# Antibody Fv substitutions against Arabidopsis CutA

The target was chloroplastic protein CutA from Arabidopsis thaliana.

Target sequence: MEESSKTVPSIVVYVTVPNREAGKKLANSIVQEKLAACVNIVPGIESVYEWEGKVQSDSEELLIIKTRQSLLEPLTEHVNANHEYDVPEVIALPITGGSDKYLEWLKNSTRN

Starting Fv, numbered sequentially along each chain: VH: QVQLVQSGAEVKKPGASVKVSCKASGYRFIRYGIHWVRQAPGQGLEWMGRIFIRLGTAKYAPRLQDRVTMTRDTSTSTVYMELSSLRSEDTAVYYCARKSSFLDFYWGQGTTVTVSS VL: DVVMTQSPLSLPVTLGQPASISCKSSQSLVARSGTTYLNWFQQRPGQSPRRLIYEASNRDSGVPDRFSGSGSGTDFTLKISRVEAEDVGVYYCMQYLQGLLTFGQGTRLEIK

Computed backbone of the complex, before any changes:
């Protein structure tokens, strides 16, 4: 396994939440369980979508979760279990590169 | 403010069915699931199941799955719980509850269902 | 099916004394994420249940610090360091592993 190197394959995961209180609770739990190294909470997003033939808009906040790729499944399970939405948004993008010290810290801050 | 307003008390005979409604307001109805929990007089809480609003599908407690049906009407923001083949031990207060973070709940006011001959 | 067993079922306590409530599950409540899927609720007479503890040991906002949760795997404890009159009610543990919820039988706390 590549766990012996200074860095590991890493991802950014997007999760939307209905408000800051929900976002803080989820972010704190994710970091406490070492499911992610860092969670940014981005306020002031507007989510536009269609439901039952009508375009809708919700005010939300965005969690930007930085973690290792191997933790995507347990992170997704954690969010699905504890998010207040029925079907929370959990989508991942690969980190194709970055500063070596930051990526090393990401590895060391997350569970194997 | 999240509000869940349930239909009124019911008195039923053994063998009948009951359908309790729960009208939701104060939030985006399609984003949150609704759970049903009952509490017999002097007894503990019993989870009956939950419905996924967007999908319209439900999960039921194994003890009740043969007798309980949960549905929703998105046009009226209302969920329904129907319990069939009623028995005296089904006498309880029935609560709808919208889940919140880490499986907390916003509770409806409860609906008393009394099953007696 | 996960079975949740509380003891004692009735707990008379002198004001100012500690109280301890045990909750045991028929299987481990630790998810792959490392998270423990156990909450504690308080139901005061005539009121809806209120969550006190989430993820076995995290006290909710606004819950007095005399309440604490602990435990691992299958054995969990809710402690009240000094019981007050307002603590009268029924206490429930609840598991939510795999989306199926089970409450314990409840522990009725009374002031003697």

All structures and binding effects here were computed rather than measured, so they may be mistaken.

## The CDR-H1 and CDR-H2 side

In step 1, heavy-chain Arg28Ser/Ile30Pro appeared to leave predicted affinity lower. In CDR-H1, Arg28 had formed a salt bridge with target Asp58 and hydrogen bonds to target Tyr49, Gln56 and the Ser57 backbone. Serine hardly reached that surface, while proline kept isoleucine's contact with target Trp51. Either the lost polar contacts or proline's backbone constraint could have been responsible. The starting design remained the incumbent, the best so far.

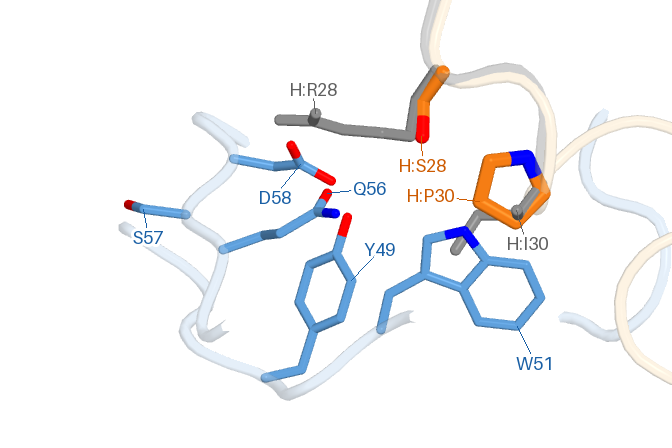
Heavy-chain Arg28Ser/Ile30Pro near target Tyr49, Trp51 and Asp58, with old side chains gray, new ones orange and target residues blue. Dashes in these pictures mark polar contacts in a single prediction; the text goes by what most predictions agree on, which may be fewer bonds.

Step 2 paired heavy-chain Phe52Arg with light-chain Arg32Asn, which lowered modelled affinity and was dropped. The new CDR-H2 arginine formed a salt bridge with target Asp86, but heavy-chain Gly33 lost its backbone hydrogen bond to that residue. In CDR-L1, asparagine gave up salt bridges to target Glu73 and Glu77 and hydrogen-bonded to Glu77 instead. The cost could not be assigned to either substitution.

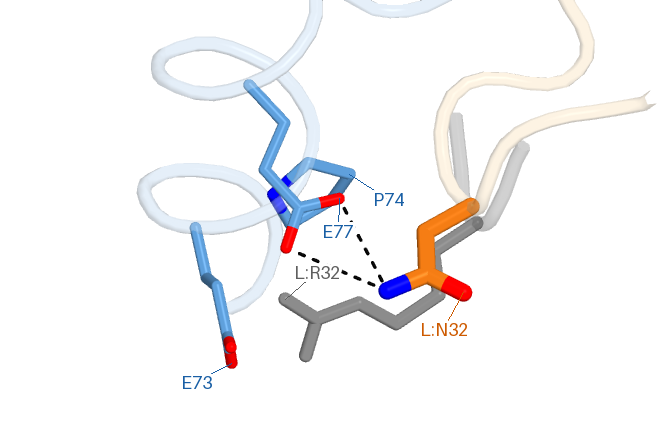
Light-chain Arg32Asn beside target Glu73, Pro74 and Glu77.

The predicted change in binding for step 3, heavy-chain Arg31Met/Ile51Asn, was a slight decrease, so the incumbent stood. Methionine preserved the packing against target Tyr85 and the backbone hydrogen bond with target Asp86, but, being uncharged, could not keep the salt bridges to target Asp58 and Glu60. Heavy-chain position 51 only grazed the target with either residue.

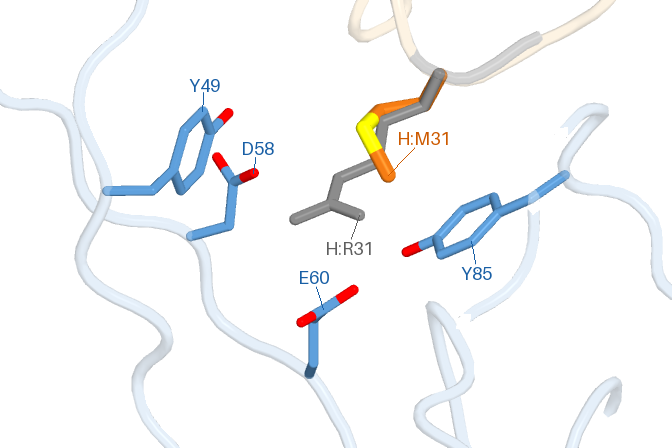
Heavy-chain Arg31Met among target Tyr49, Asp58, Glu60 and Tyr85.

## CDR-H3 and the flanking loops

Step 4 concerned heavy-chain Lys99Arg, and computed binding improved. Lysine had hydrogen-bonded to the backbone of target His83 and Tyr85. Arginine engaged the backbone of target Ala81, His83 and Glu84, where a helix runs into a loop. Its broad guanidinium group can serve several carbonyls at once, which probably outweighed the loss of the heavy-chain Arg50 salt bridge to target Asp86. This variant became the incumbent.

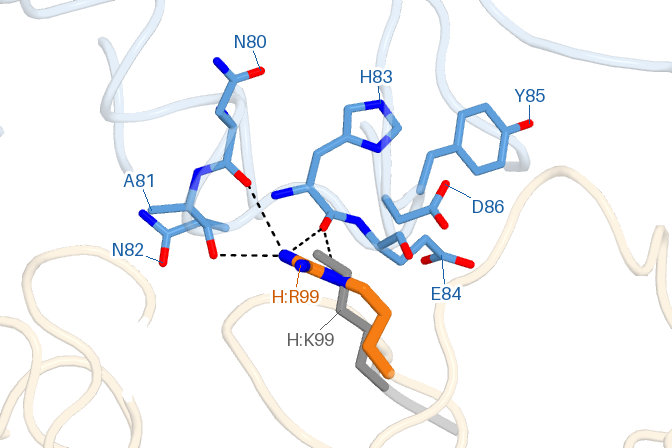
Heavy-chain Lys99Arg along target Asn80 through Asp86.

Given heavy-chain Phe102Ser and light-chain Glu55Asn in step 5, binding was expected to diminish. The phenylalanine ring had rested against target Lys25, Leu26, Ser29 and Asn82, all helical residues, whereas serine only hydrogen-bonded to Asn82. Light-chain position 55, in CDR-L2, switched its hydrogen bond from target Ser29 to Asn82. Lost ring packing seemed the likelier cause, though it was not isolated. Neither substitution was kept.

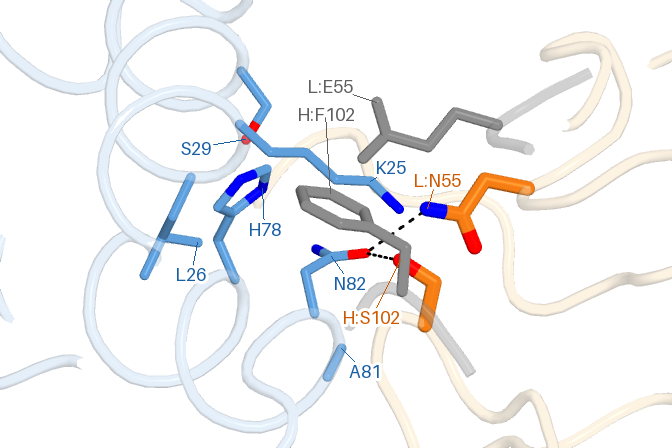
Heavy-chain Phe102Ser and light-chain Glu55Asn near target Lys25, Leu26, Ser29 and Asn82.

Step 6, heavy-chain Ser100Gly/Ser101Val, stabilized the modelled complex and was carried forward. Ser101 had hydrogen-bonded to target Glu84, while valine settled against target Ala22 and Leu26, a nonpolar patch suited to a small hydrophobic group. Heavy-chain position 100 made little contact before or after, although glycine may have helped the loop adjust. Elsewhere, heavy-chain Arg50 regained its salt bridge and light-chain Ser61 gained a hydrogen bond to target Glu21.

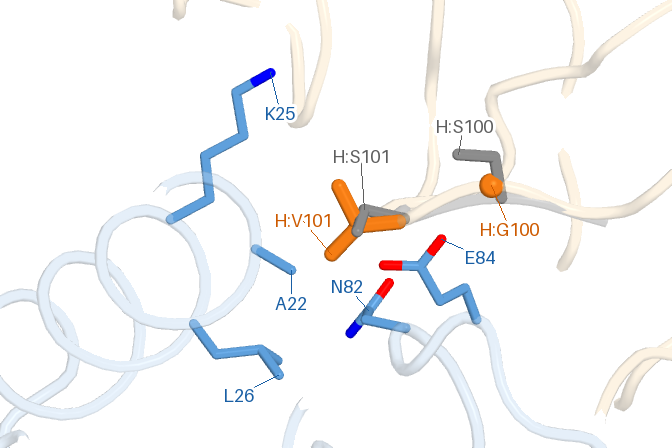
Heavy-chain Ser100Gly/Ser101Val near target Ala22, Leu26 and Glu84.

In step 7, heavy-chain Arg28Ser with light-chain Thr35Ala seemed to leave predicted affinity slightly higher, and both joined the incumbent. Serine again surrendered arginine's polar network around target Asp58. In CDR-L1, alanine traded threonine's contacts with target His78 for packing against target Glu33, and light-chain Tyr37 picked up a hydrogen bond to target His78. That rearrangement may have offset the loss. The result also cast suspicion on the proline in step 1, although the backgrounds differed.

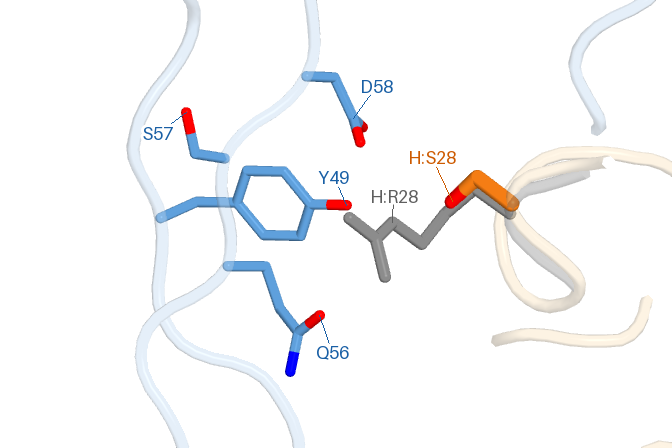
Heavy-chain Arg28Ser beside target Tyr49, Gln56, Ser57 and Asp58.

Step 8, heavy-chain Gly100Asn, kept computed affinity about the same and was not adopted. Like glycine, asparagine merely brushed target Glu84, suggesting that this position did not strictly need glycine's flexibility.

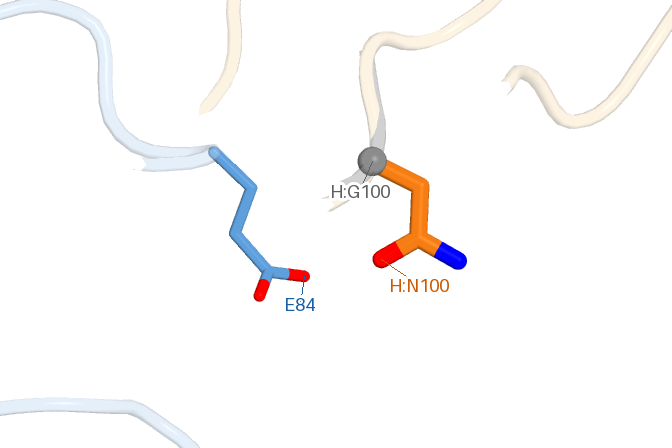
Heavy-chain Gly100Asn beside target Glu84.

The predicted change for step 9, heavy-chain Val101Phe, was a large decrease in binding. The ring still touched target Ala22 and also reached target Lys25 and Glu84. However, light-chain Tyr54 came away from target Lys25, and heavy-chain Gly33 and light-chain Ser61 lost their hydrogen bonds to the target. The site apparently could not take that bulk without disturbing other contacts, and valine stayed.

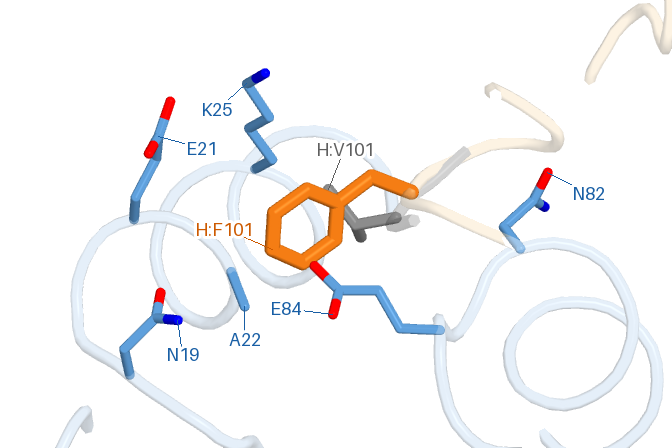
Heavy-chain Val101Phe among target Ala22, Lys25 and Glu84.

Step 10 brought heavy-chain Phe52Arg/Arg99Lys, and modelled binding roughly held, leaving the incumbent in place. Arg52 lay against target Asp86 as phenylalanine had. Lys99 lost arginine's hydrogen bonds, by then to the backbone of target Asn80, Ala81 and His83, but found the target Tyr85 backbone and a salt bridge to Asp86. Lysine had lacked that bridge in the starting design, so it may have cushioned the reversal of step 4.

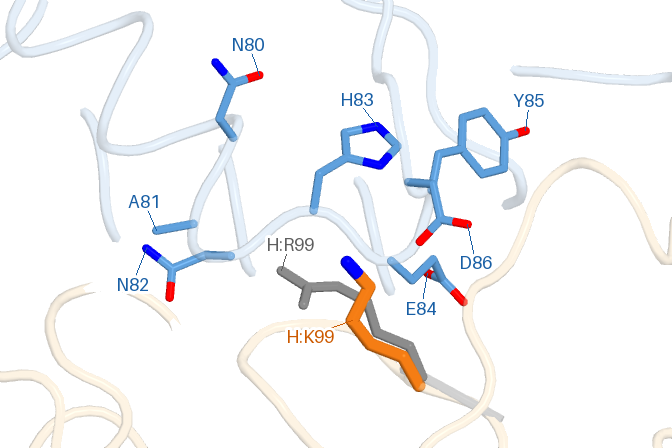
Heavy-chain Arg99Lys along target Asn80 through Asp86.

With heavy-chain Phe102Val and light-chain Ser33Tyr in step 11, expected binding was greatly diminished, and the pair was discarded. Valine held on to target Asn82 but no longer reached target Lys25, Leu26 or Ser29, echoing step 5. In CDR-L1, tyrosine left serine's contacts with target Leu35 and His78 to lean on target Pro74 and Arg111. Both changes could have contributed.

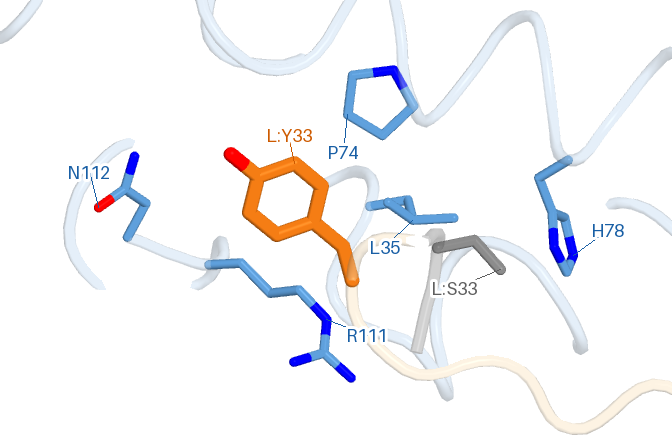
Light-chain Ser33Tyr among target Leu35, Pro74, His78 and Arg111.

Step 12, heavy-chain Arg98Tyr, destabilized the predicted complex and was not kept. Arginine had formed a salt bridge with target Glu84, while tyrosine found no lasting contact. As a lone substitution, it gave fairly direct evidence that this charge pair mattered.

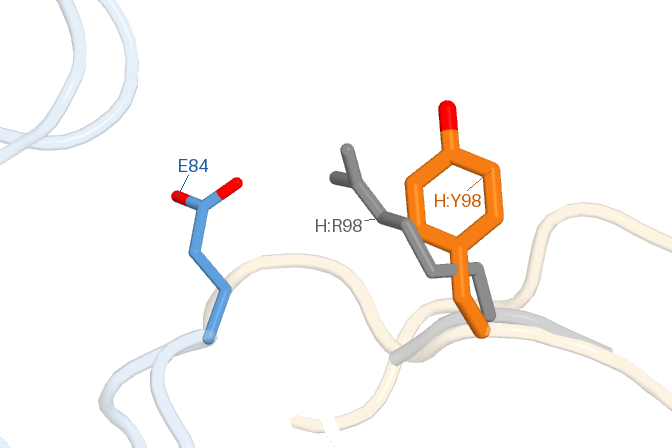
Heavy-chain Arg98Tyr beside target Glu84.

In step 13, heavy-chain Arg99Lys/Val101Ser appeared to leave computed affinity lower, so the incumbent stood. Lysine returned to the backbone of target His83 and Tyr85, without the salt bridge of step 10. Serine abandoned target Ala22 for a hydrogen bond to Glu84. Heavy-chain Gly100 was still present, so it evidently could not sustain the gains of steps 4 and 6 by itself.

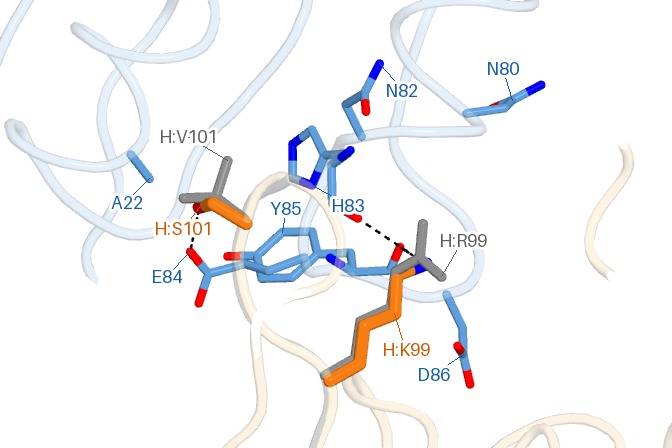
Heavy-chain Arg99Lys/Val101Ser near target Ala22, His83, Glu84 and Tyr85.

## The target's outer acidic residues

Step 14, light-chain Arg32Ser, kept predicted affinity essentially unchanged and was not adopted. Salt bridges to target Glu73 and Glu77 gave way to a hydrogen bond with Glu77 and a backbone hydrogen bond to target Arg111. Surface salt bridges often yield little because water competes for the charges, which may have applied here.

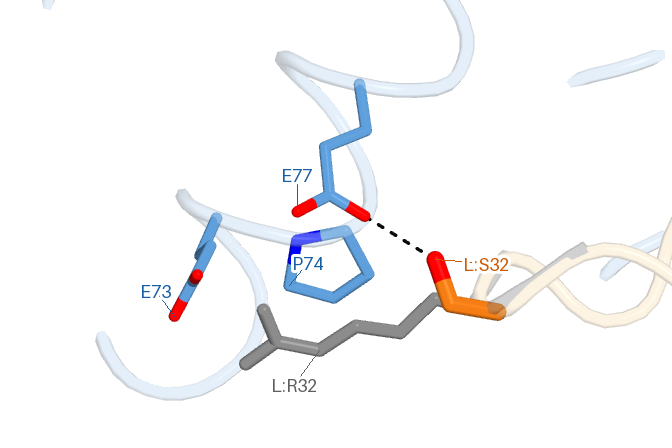
Light-chain Arg32Ser beside target Glu73, Pro74 and Glu77.

For step 15, heavy-chain Gly100Thr with light-chain Arg32Ser, the computed change in binding was negligible. Serine again hydrogen-bonded to target Glu77, and threonine only skimmed target Glu84. This agreed with the tolerance seen in steps 8 and 14, and the incumbent remained.

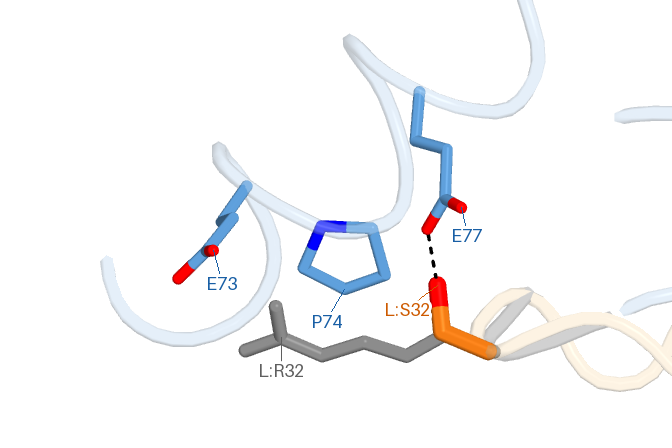
Light-chain Arg32Ser with target Glu73, Pro74 and Glu77.

Step 16 concerned heavy-chain Ser28Thr, and predicted binding held about level, so serine stayed. Threonine packed against and hydrogen-bonded to target Asp58, which serine had scarcely touched. The new bond may simply have repaid the cost of displacing water from the carboxylate.

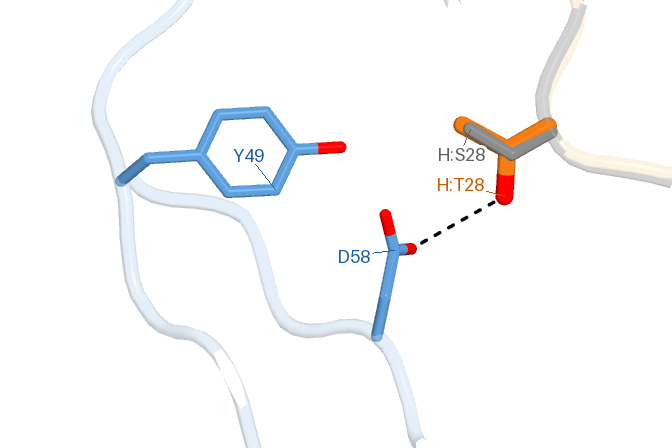
Heavy-chain Ser28Thr beside target Tyr49 and Asp58.

Given heavy-chain Gly100Arg and light-chain Asp60His in step 17, weaker binding was expected. Arginine gained a salt bridge to target Glu21, and histidine removed a like-charge pairing with that same residue. But the light-chain Asp60 salt bridge to target Lys25 became a hydrogen bond, and heavy-chain Gly33 and light-chain Ser61 lost their bonds to the target. Those losses perhaps outweighed the better charge match, and the pair was dropped.

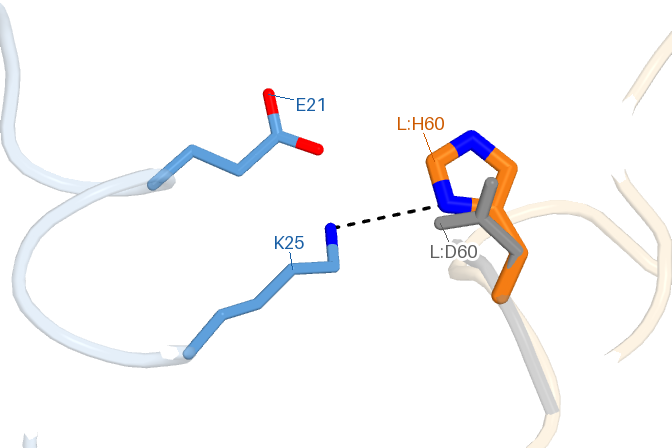
Light-chain Asp60His near target Glu21 and Lys25.

## The target's helices and adjoining loop

Step 18, heavy-chain Phe102Trp, destabilized the modelled complex, so phenylalanine stayed. Tryptophan touched the same target residues, Lys25, Leu26, Ser29 and Asn82, so its own contacts did not explain the result. The larger ring may have displaced other residues, since heavy-chain Val101 shifted off target Ala22 and light-chain Ala35 lost its packing against target Glu33.

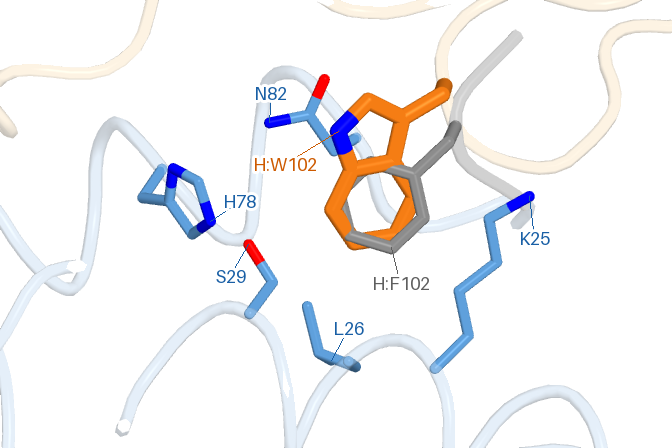
Heavy-chain Phe102Trp among target Lys25, Leu26, Ser29 and Asn82.

In step 19, heavy-chain Leu55Phe/Arg99Leu seemed to leave predicted affinity far lower and was rejected. In CDR-H2, phenylalanine reached target Val87, where leucine had made no stable contact. Leu99, with no side-chain hydrogen-bond donors, lost arginine's whole hold on the target. Heavy-chain Arg98 also lost its salt bridge and Val101 left target Ala22, suggesting that Arg99 had helped position CDR-H3, although the substitutions were not tested separately.

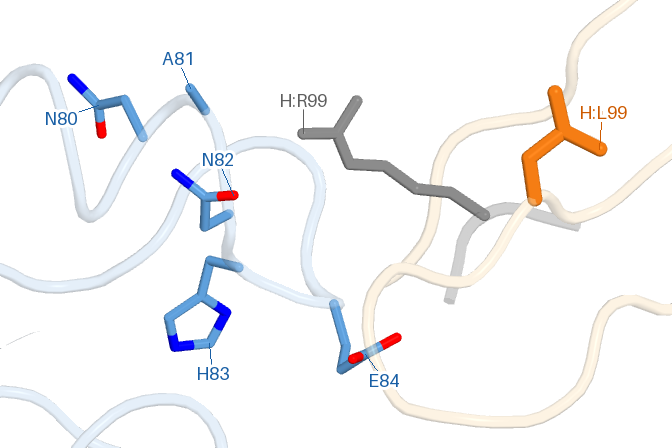
Heavy-chain Arg99Leu along target Asn80 through Glu84.

## The whole interface

The best design was the incumbent from step 7, carrying heavy-chain Arg28Ser/Lys99Arg/Ser100Gly/Ser101Val and light-chain Thr35Ala. It was predicted to bind far better than the start, with a confidently modelled interface.

Final sequence: VH: QVQLVQSGAEVKKPGASVKVSCKASGYSFIRYGIHWVRQAPGQGLEWMGRIFIRLGTAKYAPRLQDRVTMTRDTSTSTVYMELSSLRSEDTAVYYCARRGVFLDFYWGQGTTVTVSS VL: DVVMTQSPLSLPVTLGQPASISCKSSQSLVARSGATYLNWFQQRPGQSPRRLIYEASNRDSGVPDRFSGSGSGTDFTLKISRVEAEDVGVYYCMQYLQGLLTFGQGTRLEIK

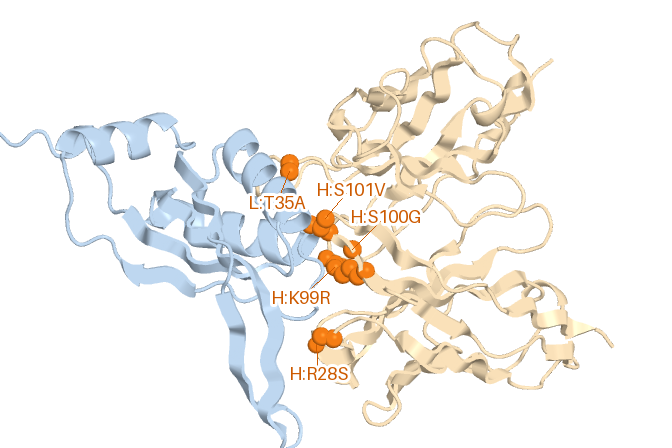
The final complex, with the target pale blue, the binder pale orange and side chains that differ from the start as orange spheres.

The predictions favored an interface carried by heavy-chain CDR-H3. Its polar half worked best with Arg98 pairing with target Glu84 and Arg99 donating hydrogen bonds to the target backbone around Asn80 to His83. Its nonpolar half called for closely fitted side chains: a small hydrophobic Val101 against target Ala22, and Phe102 across target Lys25, Leu26, Ser29 and Asn82.

On weaker evidence from paired substitutions, the predictions also favored heavy-chain Arg31 facing target Asp58 and Glu60, a small light-chain Ser33 near target His78, and light-chain Asp60 opposite target Lys25. Heavy-chain position 28 accepted serine or threonine, heavy-chain position 100 took glycine, asparagine or threonine, and light-chain position 32 did not need its charge.

They disfavored uncharged replacements at heavy-chain 98 or 99, a bulky ring at heavy-chain 101, and either shrinking or enlarging heavy-chain Phe102. Extra contacts brought no predicted benefit when they came at the expense of that CDR-H3 fit.